Side-chain swaps in a nanobody against a phage terminase small subunit

The nanobody covered a helical surface of the terminase small subunit from an unclassified Caudoviricetes phage, where acidic side chains lay beside a patch of nonpolar and aromatic ones. All structures and binding effects here are computed estimates that only experiments could confirm.

Target sequence: MSIPNLAIRRIRANVTACYLQTQERFEDVINSDQSLKVKRSRLRTLYVQMLTTLSITINVPSLEDLHDMACDLADEIDKELTRVTDELLEEGK

Starting nanobody: QVQLQESGGGLVQPGGSLRLSCAASGSILSDYRMGWYRQPPGKQREWVATISRRGTPIYADSVKGRFAISRDNAKNTVYLQMNDLKPEDTAVYYCNAGLSRDRSWGQGTQVTVSS

Folding the sequences together gives this model.
């Protein structure tokens, strides 16, 4: 087994674990009864985690599937973060 | 509002196969990351598989190599092909568009794997 193959397998395992943890935490935030301010804070943290995943996987052909999954999850988190932020602005009126 | 309808469940012997379908009306599934979840008897609902908008799948370890998620955007439908079924796969299966944003889970479709 070459060193590049082992390194890619380790990166895949770590990115996959990060994706699954983020997916689970995102669902938890959505389903929680926490305040919009707390939800916004948690969503920002999750979004940053996915941006890091994107930076690790971008332009690496053997990680293209994980990059694609991370793009989708990041986009969903961003949309929810926007929705929560907009709702907070309406409450302040 | 996305309305999702799961179908294709049933009673099957161990080692058998089933194909579940998740049909949508009122919305375009191609805009969504889609997922399958299941709830075994007496347990919490657990994630099974996800398929990206571009069609990239990812699976829970317990089903990897046996299950295949796919999408047919022209039919506005997502599928879960389940092969080599085991008793521990017994559950009500649910699909969802995105991650449970609506908190409303439908009736699902029952899969029972038993001799």
């Amino acid at each position: 087994m070459s060193i590049p193959n082992l390194a890619i397998r380790r990166i895949r395992a770590n990115v996959t674990a990060c994706y699954l943890q983020t997916q689970e935490r995102f669902e938890d935030v959505i389903n929680s009864d926490q305040s919009l301010k707390v939800k916004r804070s948690r969503l920002r943290t999750l979004y940053v985690q996915m941006l890091t995943t994107l930076s690790i996987t971008i332009n690496v052909p053997s990680l293209e599937d994980l990059h694609d999954m991370a793009c989708d999850l990041a986009d969903e988190i961003d949309k929810e973060l926007t929705r929560v932020t907009d709702e907070l602005l309406e409450e302040g009126k | 509002q996305v309305q999702l309808q799961e179908s294709g469940g049933g009673l099957v012997q161990p080692g058998g196969s089933l194909r579940l379908s998740c049909a949508a009306s009122g919305s375009i599934l191609s805009d969504y990351r889609m997922g399958w979840y299941r709830q075994p008897p007496g347990k919490q609902r657990e994630w099974v598989a996800t398929i990206s908008r571009r069609g990239t799948p990812i699976y829970a370890d317990s089903v990897k190599g046996r299950f295949a998620i796919s999408r047919d955007n022209a039919k506005n439908t997502v599928y879960l092909q389940m092969n080599d079924l085991k008793p521990e796969d017994t559950a009500v299966y649910y699909c969802n568009a995105g991650l449970s944003r609506d908190r409303s889970w439908g009736q699902g479709t029952q899969v029972t794997v038993s001799s």

Residues are numbered sequentially along each chain, not by an antibody scheme. Each step altered the running best and was compared with it.

Step 1. T56S removed a methyl group from the binder's CDR2, where threonine touched target D65, D68 and M69 and hydrogen-bonded to D68. Predicted affinity improved over the starting design, and the swap was kept. Serine retained the D65 contact and the hydrogen bond, while binder S52 exchanged its own bond to D68 for close contact with D68 and M69. The loop may have settled differently, but the contacts did not clearly explain the gain.

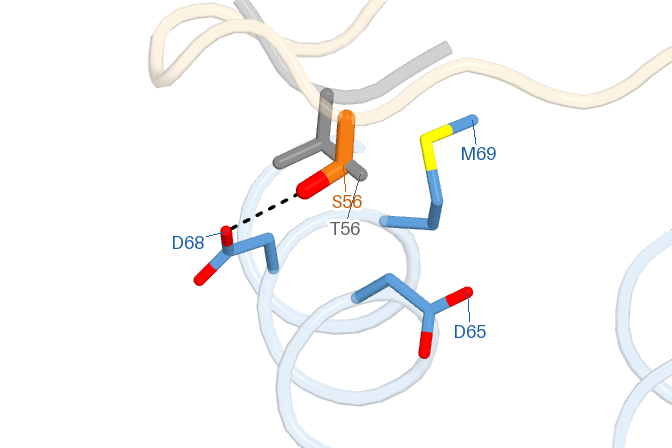
T56S beside target D65, D68 and M69, with the old side chain gray, the new one orange and target residues blue. Here and below, any dashes link polar atoms that lie close in one sampled model; some don't hold up in repeat predictions, and the text doesn't count them.

Step 2. S52K replaced a serine resting against target D68 and M69, and D102Y replaced a CDR3 aspartate with no steady target contact. The pair was expected to weaken binding greatly. No reliable bound arrangement emerged. Lysine may have been too long for the site, although its effect was not isolated.

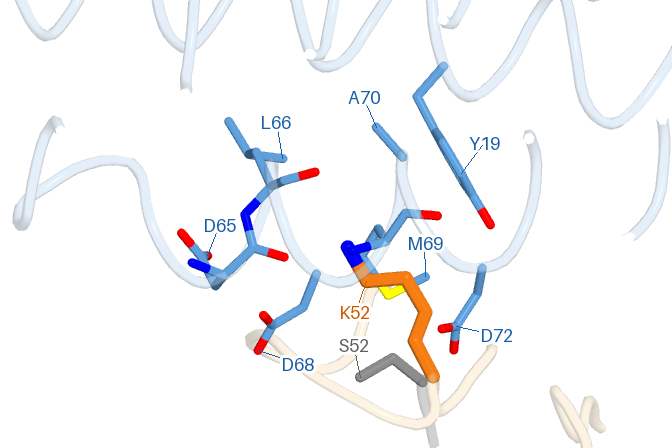
S52K overlaid on the earlier design's pose, near target D68, M69 and D72.

Step 3. D102K alone reversed the charge at that same non-contacting binder position. With it introduced, predicted affinity fell. Lysine found no steady partner either, so the contacts offered no explanation.

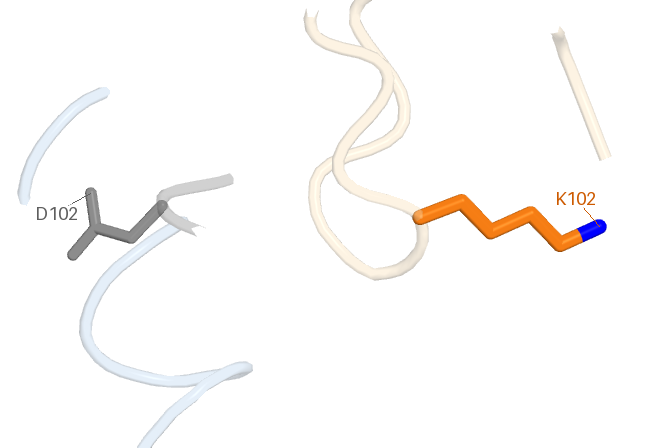
D102K, with the old binder overlaid on the new pose and no target residue close enough to draw.

Step 4. R54N shortened a CDR2 arginine lying against target D68, while S56T replaced the serine touching D65 and hydrogen-bonded to D68. Computationally, this binder compared very unfavorably with the running best. It could not be placed with confidence. Threonine had been accommodated at the start, which cast suspicion on losing a positive charge beside D68, without proving it responsible.

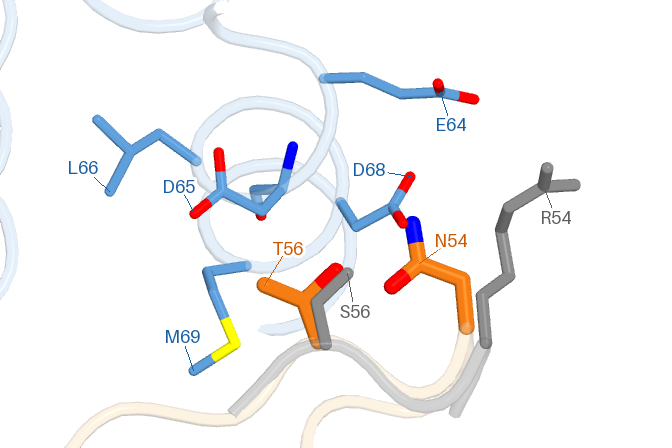
R54N and S56T overlaid on the earlier design's pose, near target D65, D68 and M69.

Step 5. S52N enlarged the binder serine beside target D68 and M69. Predicted affinity diminished versus the running best. Asparagine hydrogen-bonded to D68 and touched M69 and D72, but the nanobody shifted. Binder R33 lost contact with D72, R53 its backbone bond to D72, and T50 its contact with M69, suggesting that the extra bulk displaced its neighbors.

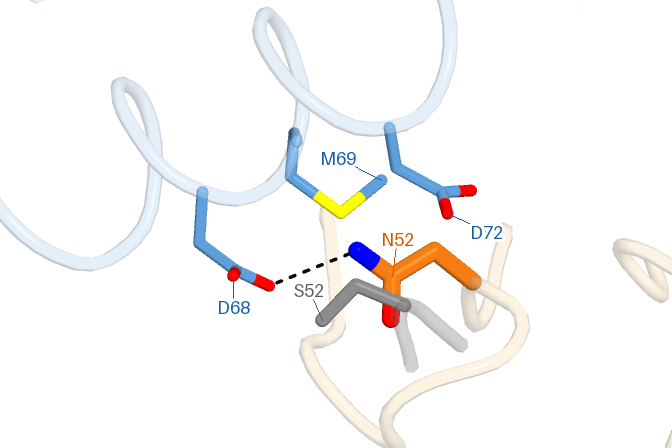
S52N with target D68, M69 and D72.

Step 6. R33G and R53I removed two binder arginines. R33, in CDR1, hydrogen-bonded to target Q23, touched D72 and formed a salt bridge with E76. R53, in CDR2, formed salt bridges with D72 and D75 and a backbone bond to D72, though it sat near the like-charged K79. The swaps were expected to weaken binding severely. The complex had no dependable geometry, plausibly because neither replacement could pair with the acidic helix.

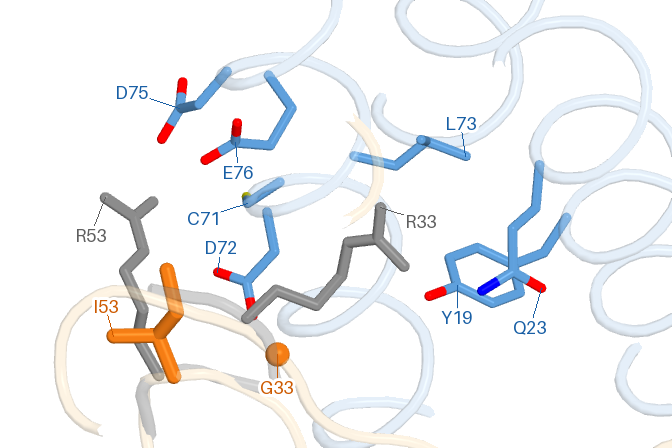
R33G and R53I near target Q23, D72, D75 and E76.

Step 7. R33K kept the positive charge at the binder position contacting target Q23, D72 and E76, while T50P replaced a CDR2 threonine that hydrogen-bonded to Q23 and touched M69. With both introduced, predicted affinity fell sharply. The binding mode became uncertain. Lysine lacks arginine's branched hydrogen-bonding head, and proline has no hydroxyl and can distort a strand; either could have contributed.

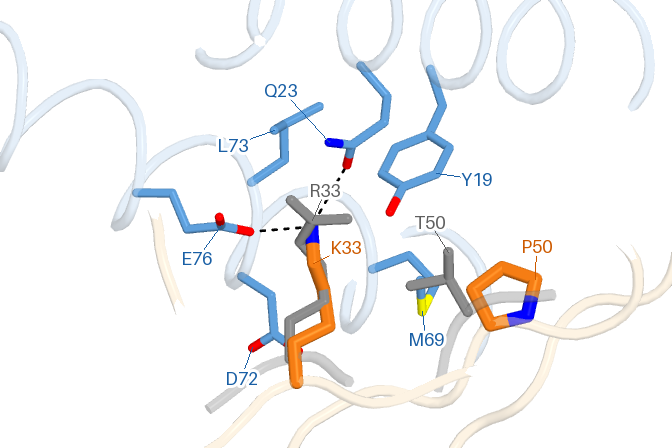
R33K and T50P near target Q23, M69, D72 and E76.

Step 8. S56Y put an aromatic ring where the binder serine touched target D65 and hydrogen-bonded to D68. Computationally, it bound comparably to the running best, which stayed unchanged. Tyrosine lay against D65, D68 and M69 without that hydrogen bond, while binder S52 regained a bond to D68 and T50 lost M69. Gains and losses apparently balanced, and the site had room for bulk.

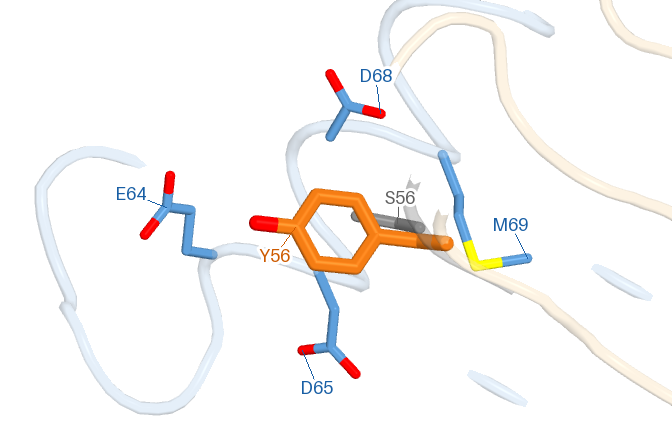
S56Y with target D65, D68 and M69.

Step 9. I58L reshaped a CDR2 side chain nestled against target T16, Y19, L20 and M69, and L99A trimmed a CDR3 leucine touching F26. Predicted affinity improved, and both swaps were carried forward. L58 kept T16, Y19 and M69, while A99 still touched F26 and added a backbone hydrogen bond to target E76. Binder S100 and D102 gained backbone bonds to target N31. Alanine may have let CDR3 approach more closely, but neither swap was tested alone.

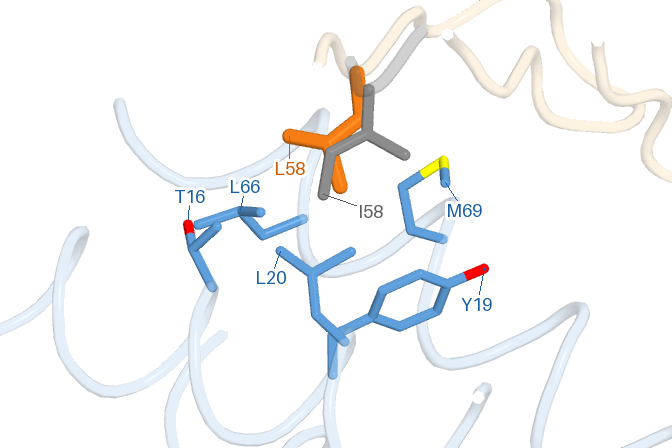
I58L with target T16, Y19, L20 and M69.

Step 10. S56G removed the binder side chain that touched target D65 and D68 and hydrogen-bonded to D68, while D102I replaced the aspartate now contacting N31. The pair was expected to weaken binding considerably. Glycine only grazed M69, isoleucine had no steady contact, and binder S100 and R101 lost their links to target N31 and E80, respectively. Loosening both loops together was a possible cause.

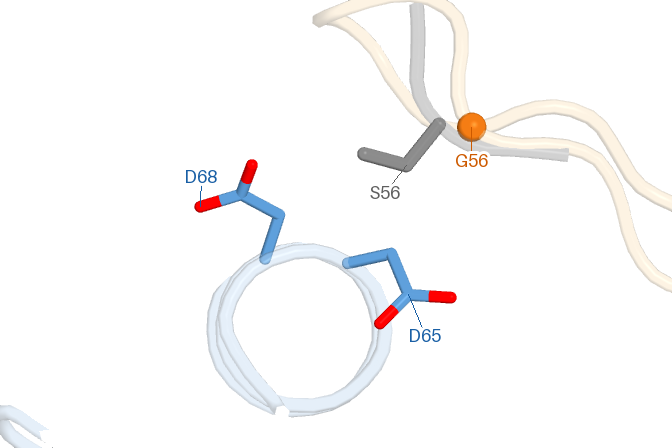
S56G with target D65 and D68.

Step 11. R33E reversed the charge of the binder arginine contacting target Q23, D72 and E76, and D102E lengthened the aspartate beside N31. With these introduced, predicted affinity dropped steeply. No trustworthy complex was obtained. Repulsion between the new E33 and target D72 and E76 was a likely contributor, though D102E could not be excluded.

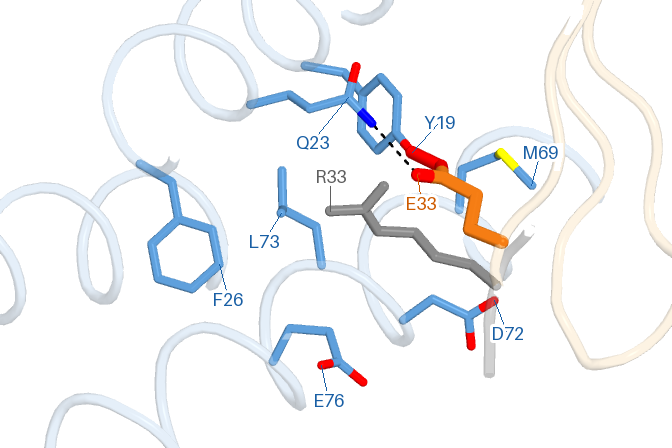
R33E near target Q23, D72 and E76.

Step 12. S52N again replaced the binder serine beside target D68 and M69, this time with L58V, which shortened the leucine touching T16, Y19 and M69. Computationally, the variant bound unfavorably compared with the running best. It adopted a different pose, with N52 hydrogen-bonded to target D78 and V58 against target Y47. As in step 5, asparagine seemed poorly suited to the original site, though valine may also have mattered.

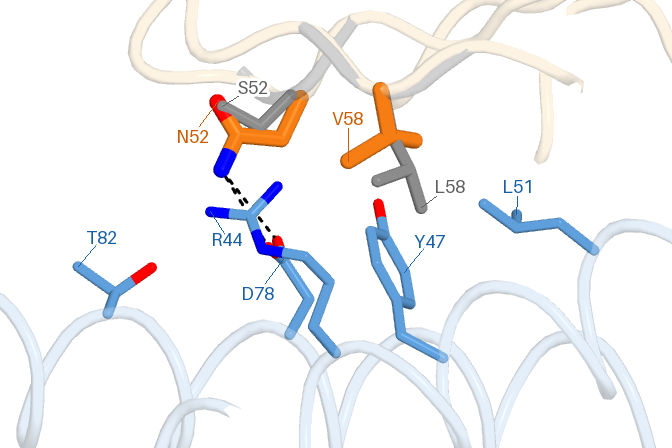
S52N and L58V near target Y47 and D78, with the old binder overlaid on the new pose.

Step 13. R33F alone replaced the binder arginine that hydrogen-bonded to target Q23, touched D72 and paired with E76. Predicted affinity diminished markedly. Phenylalanine lay against D72, L73 and E76 but could form neither polar interaction. Binder Y37 picked up a bond to Q23, yet CDR3 lost its backbone bonds to E76 and N31. Filling the space evidently did not substitute for arginine's charge and hydrogen bonding.

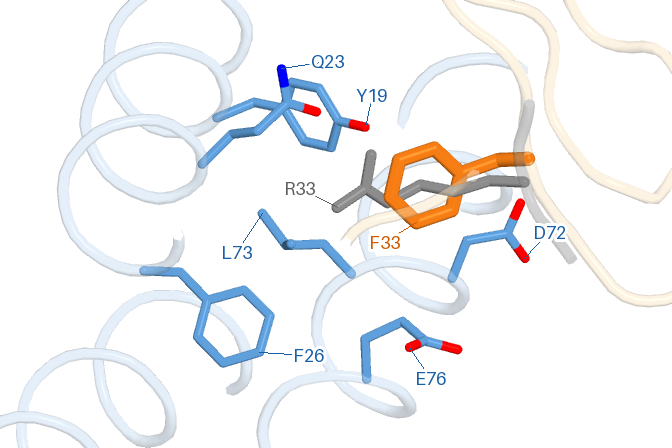
R33F with target Q23, D72, L73 and E76.

Step 14. R53M neutralized the binder arginine paired with target D72 and D75, and L58F enlarged the leucine against T16, Y19 and M69. Together they were expected to weaken binding substantially. The nanobody shifted, neither new residue held a steady contact, and binder S52 lost M69. Missing salt bridges, an oversized ring or both may have unseated CDR2.

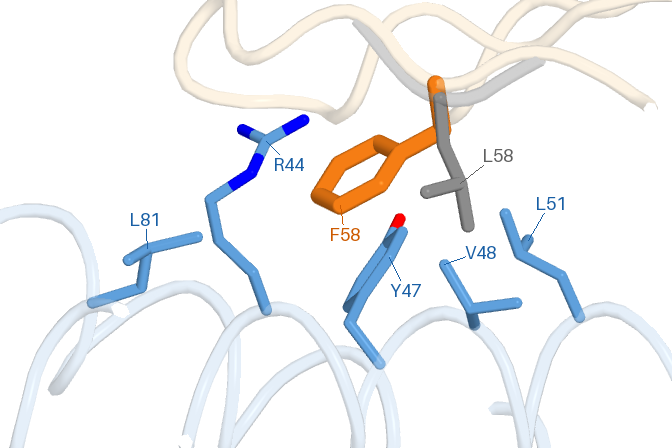
L58F near target R44, Y47 and L51, with the old binder overlaid on the new pose.

Step 15. P57T replaced a CDR2 proline without steady target contact, and D102P replaced the aspartate that touched target N31 and bonded to it through the backbone. With both introduced, predicted affinity rose, and this variant became the running best. T57 merely brushed target M69, and P102 had no steady contact. Binder S56 gained M69 and S52 hydrogen-bonded to D68, while R54 lost a salt bridge to D68. These exchanges did not clearly account for the gain; altered loop flexibility was one possibility.

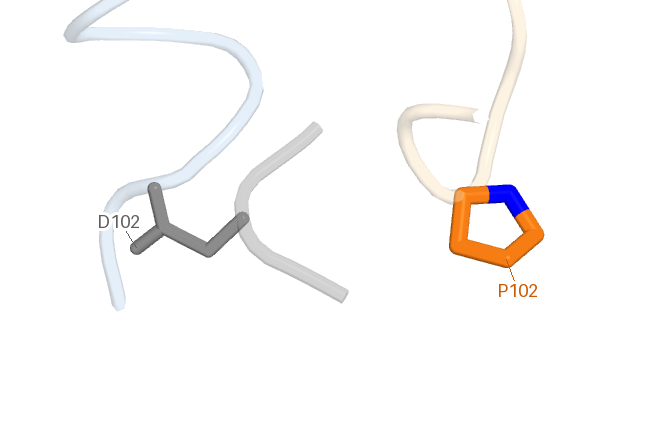
D102P, with the old binder overlaid on the new pose and no target residue close enough to draw.

Step 16. S52A removed the binder hydroxyl bonded to target D68, beside M69, and R53E reversed the charge paired with D72 and D75. Computationally, this binder compared very unfavorably with the running best. A52 kept only M69. E53 retained the backbone bond to D72 but lost the salt bridges and placed like charges together, probably adding to the cost of the missing hydroxyl.

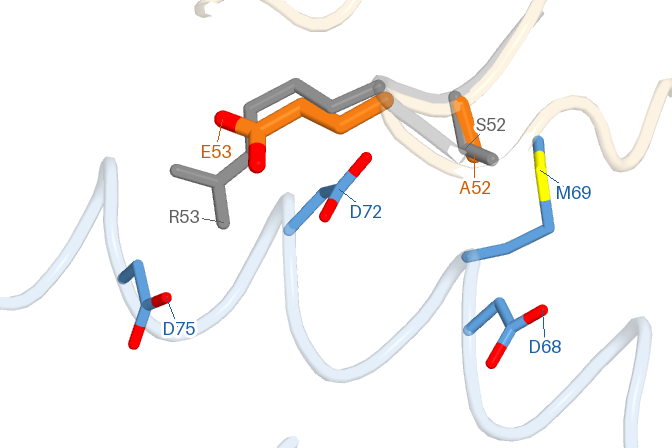
S52A and R53E with target D68, M69, D72 and D75.

The best design came from step 15 and carried T56S, P57T, I58L, L99A and D102P. Its interface was modelled with confidence, and its predicted binding was far better than that of the start.

Final nanobody: QVQLQESGGGLVQPGGSLRLSCAASGSILSDYRMGWYRQPPGKQREWVATISRRGSTLYADSVKGRFAISRDNAKNTVYLQMNDLKPEDTAVYYCNAGASRPRSWGQGTQVTVSS

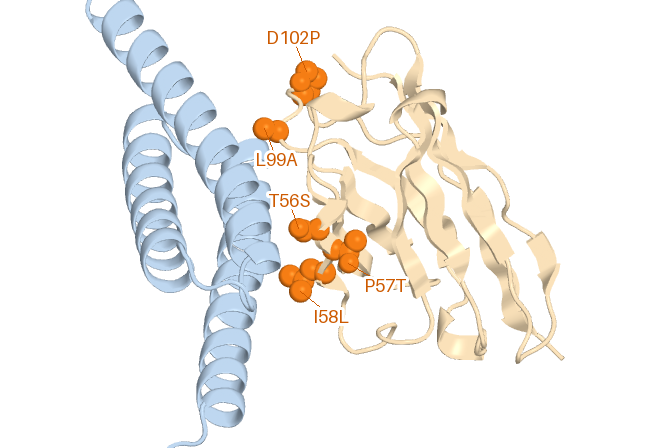
The final complex, with the target pale blue, the binder pale orange and side chains differing from the start as orange spheres.

The predictions favored positive charge facing the target's acidic residues. Binder R33 engaged target Q23 and E76, and R53 paired with D72 and D75, although only R33 was tested alone. Binder R101 and R103, never varied, formed salt bridges with target E80 and E27. Small polar side chains suited binder positions 50, 52 and 56, which hydrogen-bonded to target Q23 or D68, though 56 also tolerated tyrosine. Leucine at binder 58 covered target T16, Y19, L20 and M69, and alanine at 99 sufficed against F26. Binder 102 needed no direct contact. The predictions argued against replacing either arginine at 33 or 53, especially with an acidic or nonpolar residue, against enlarging S52, and against lysine at 102.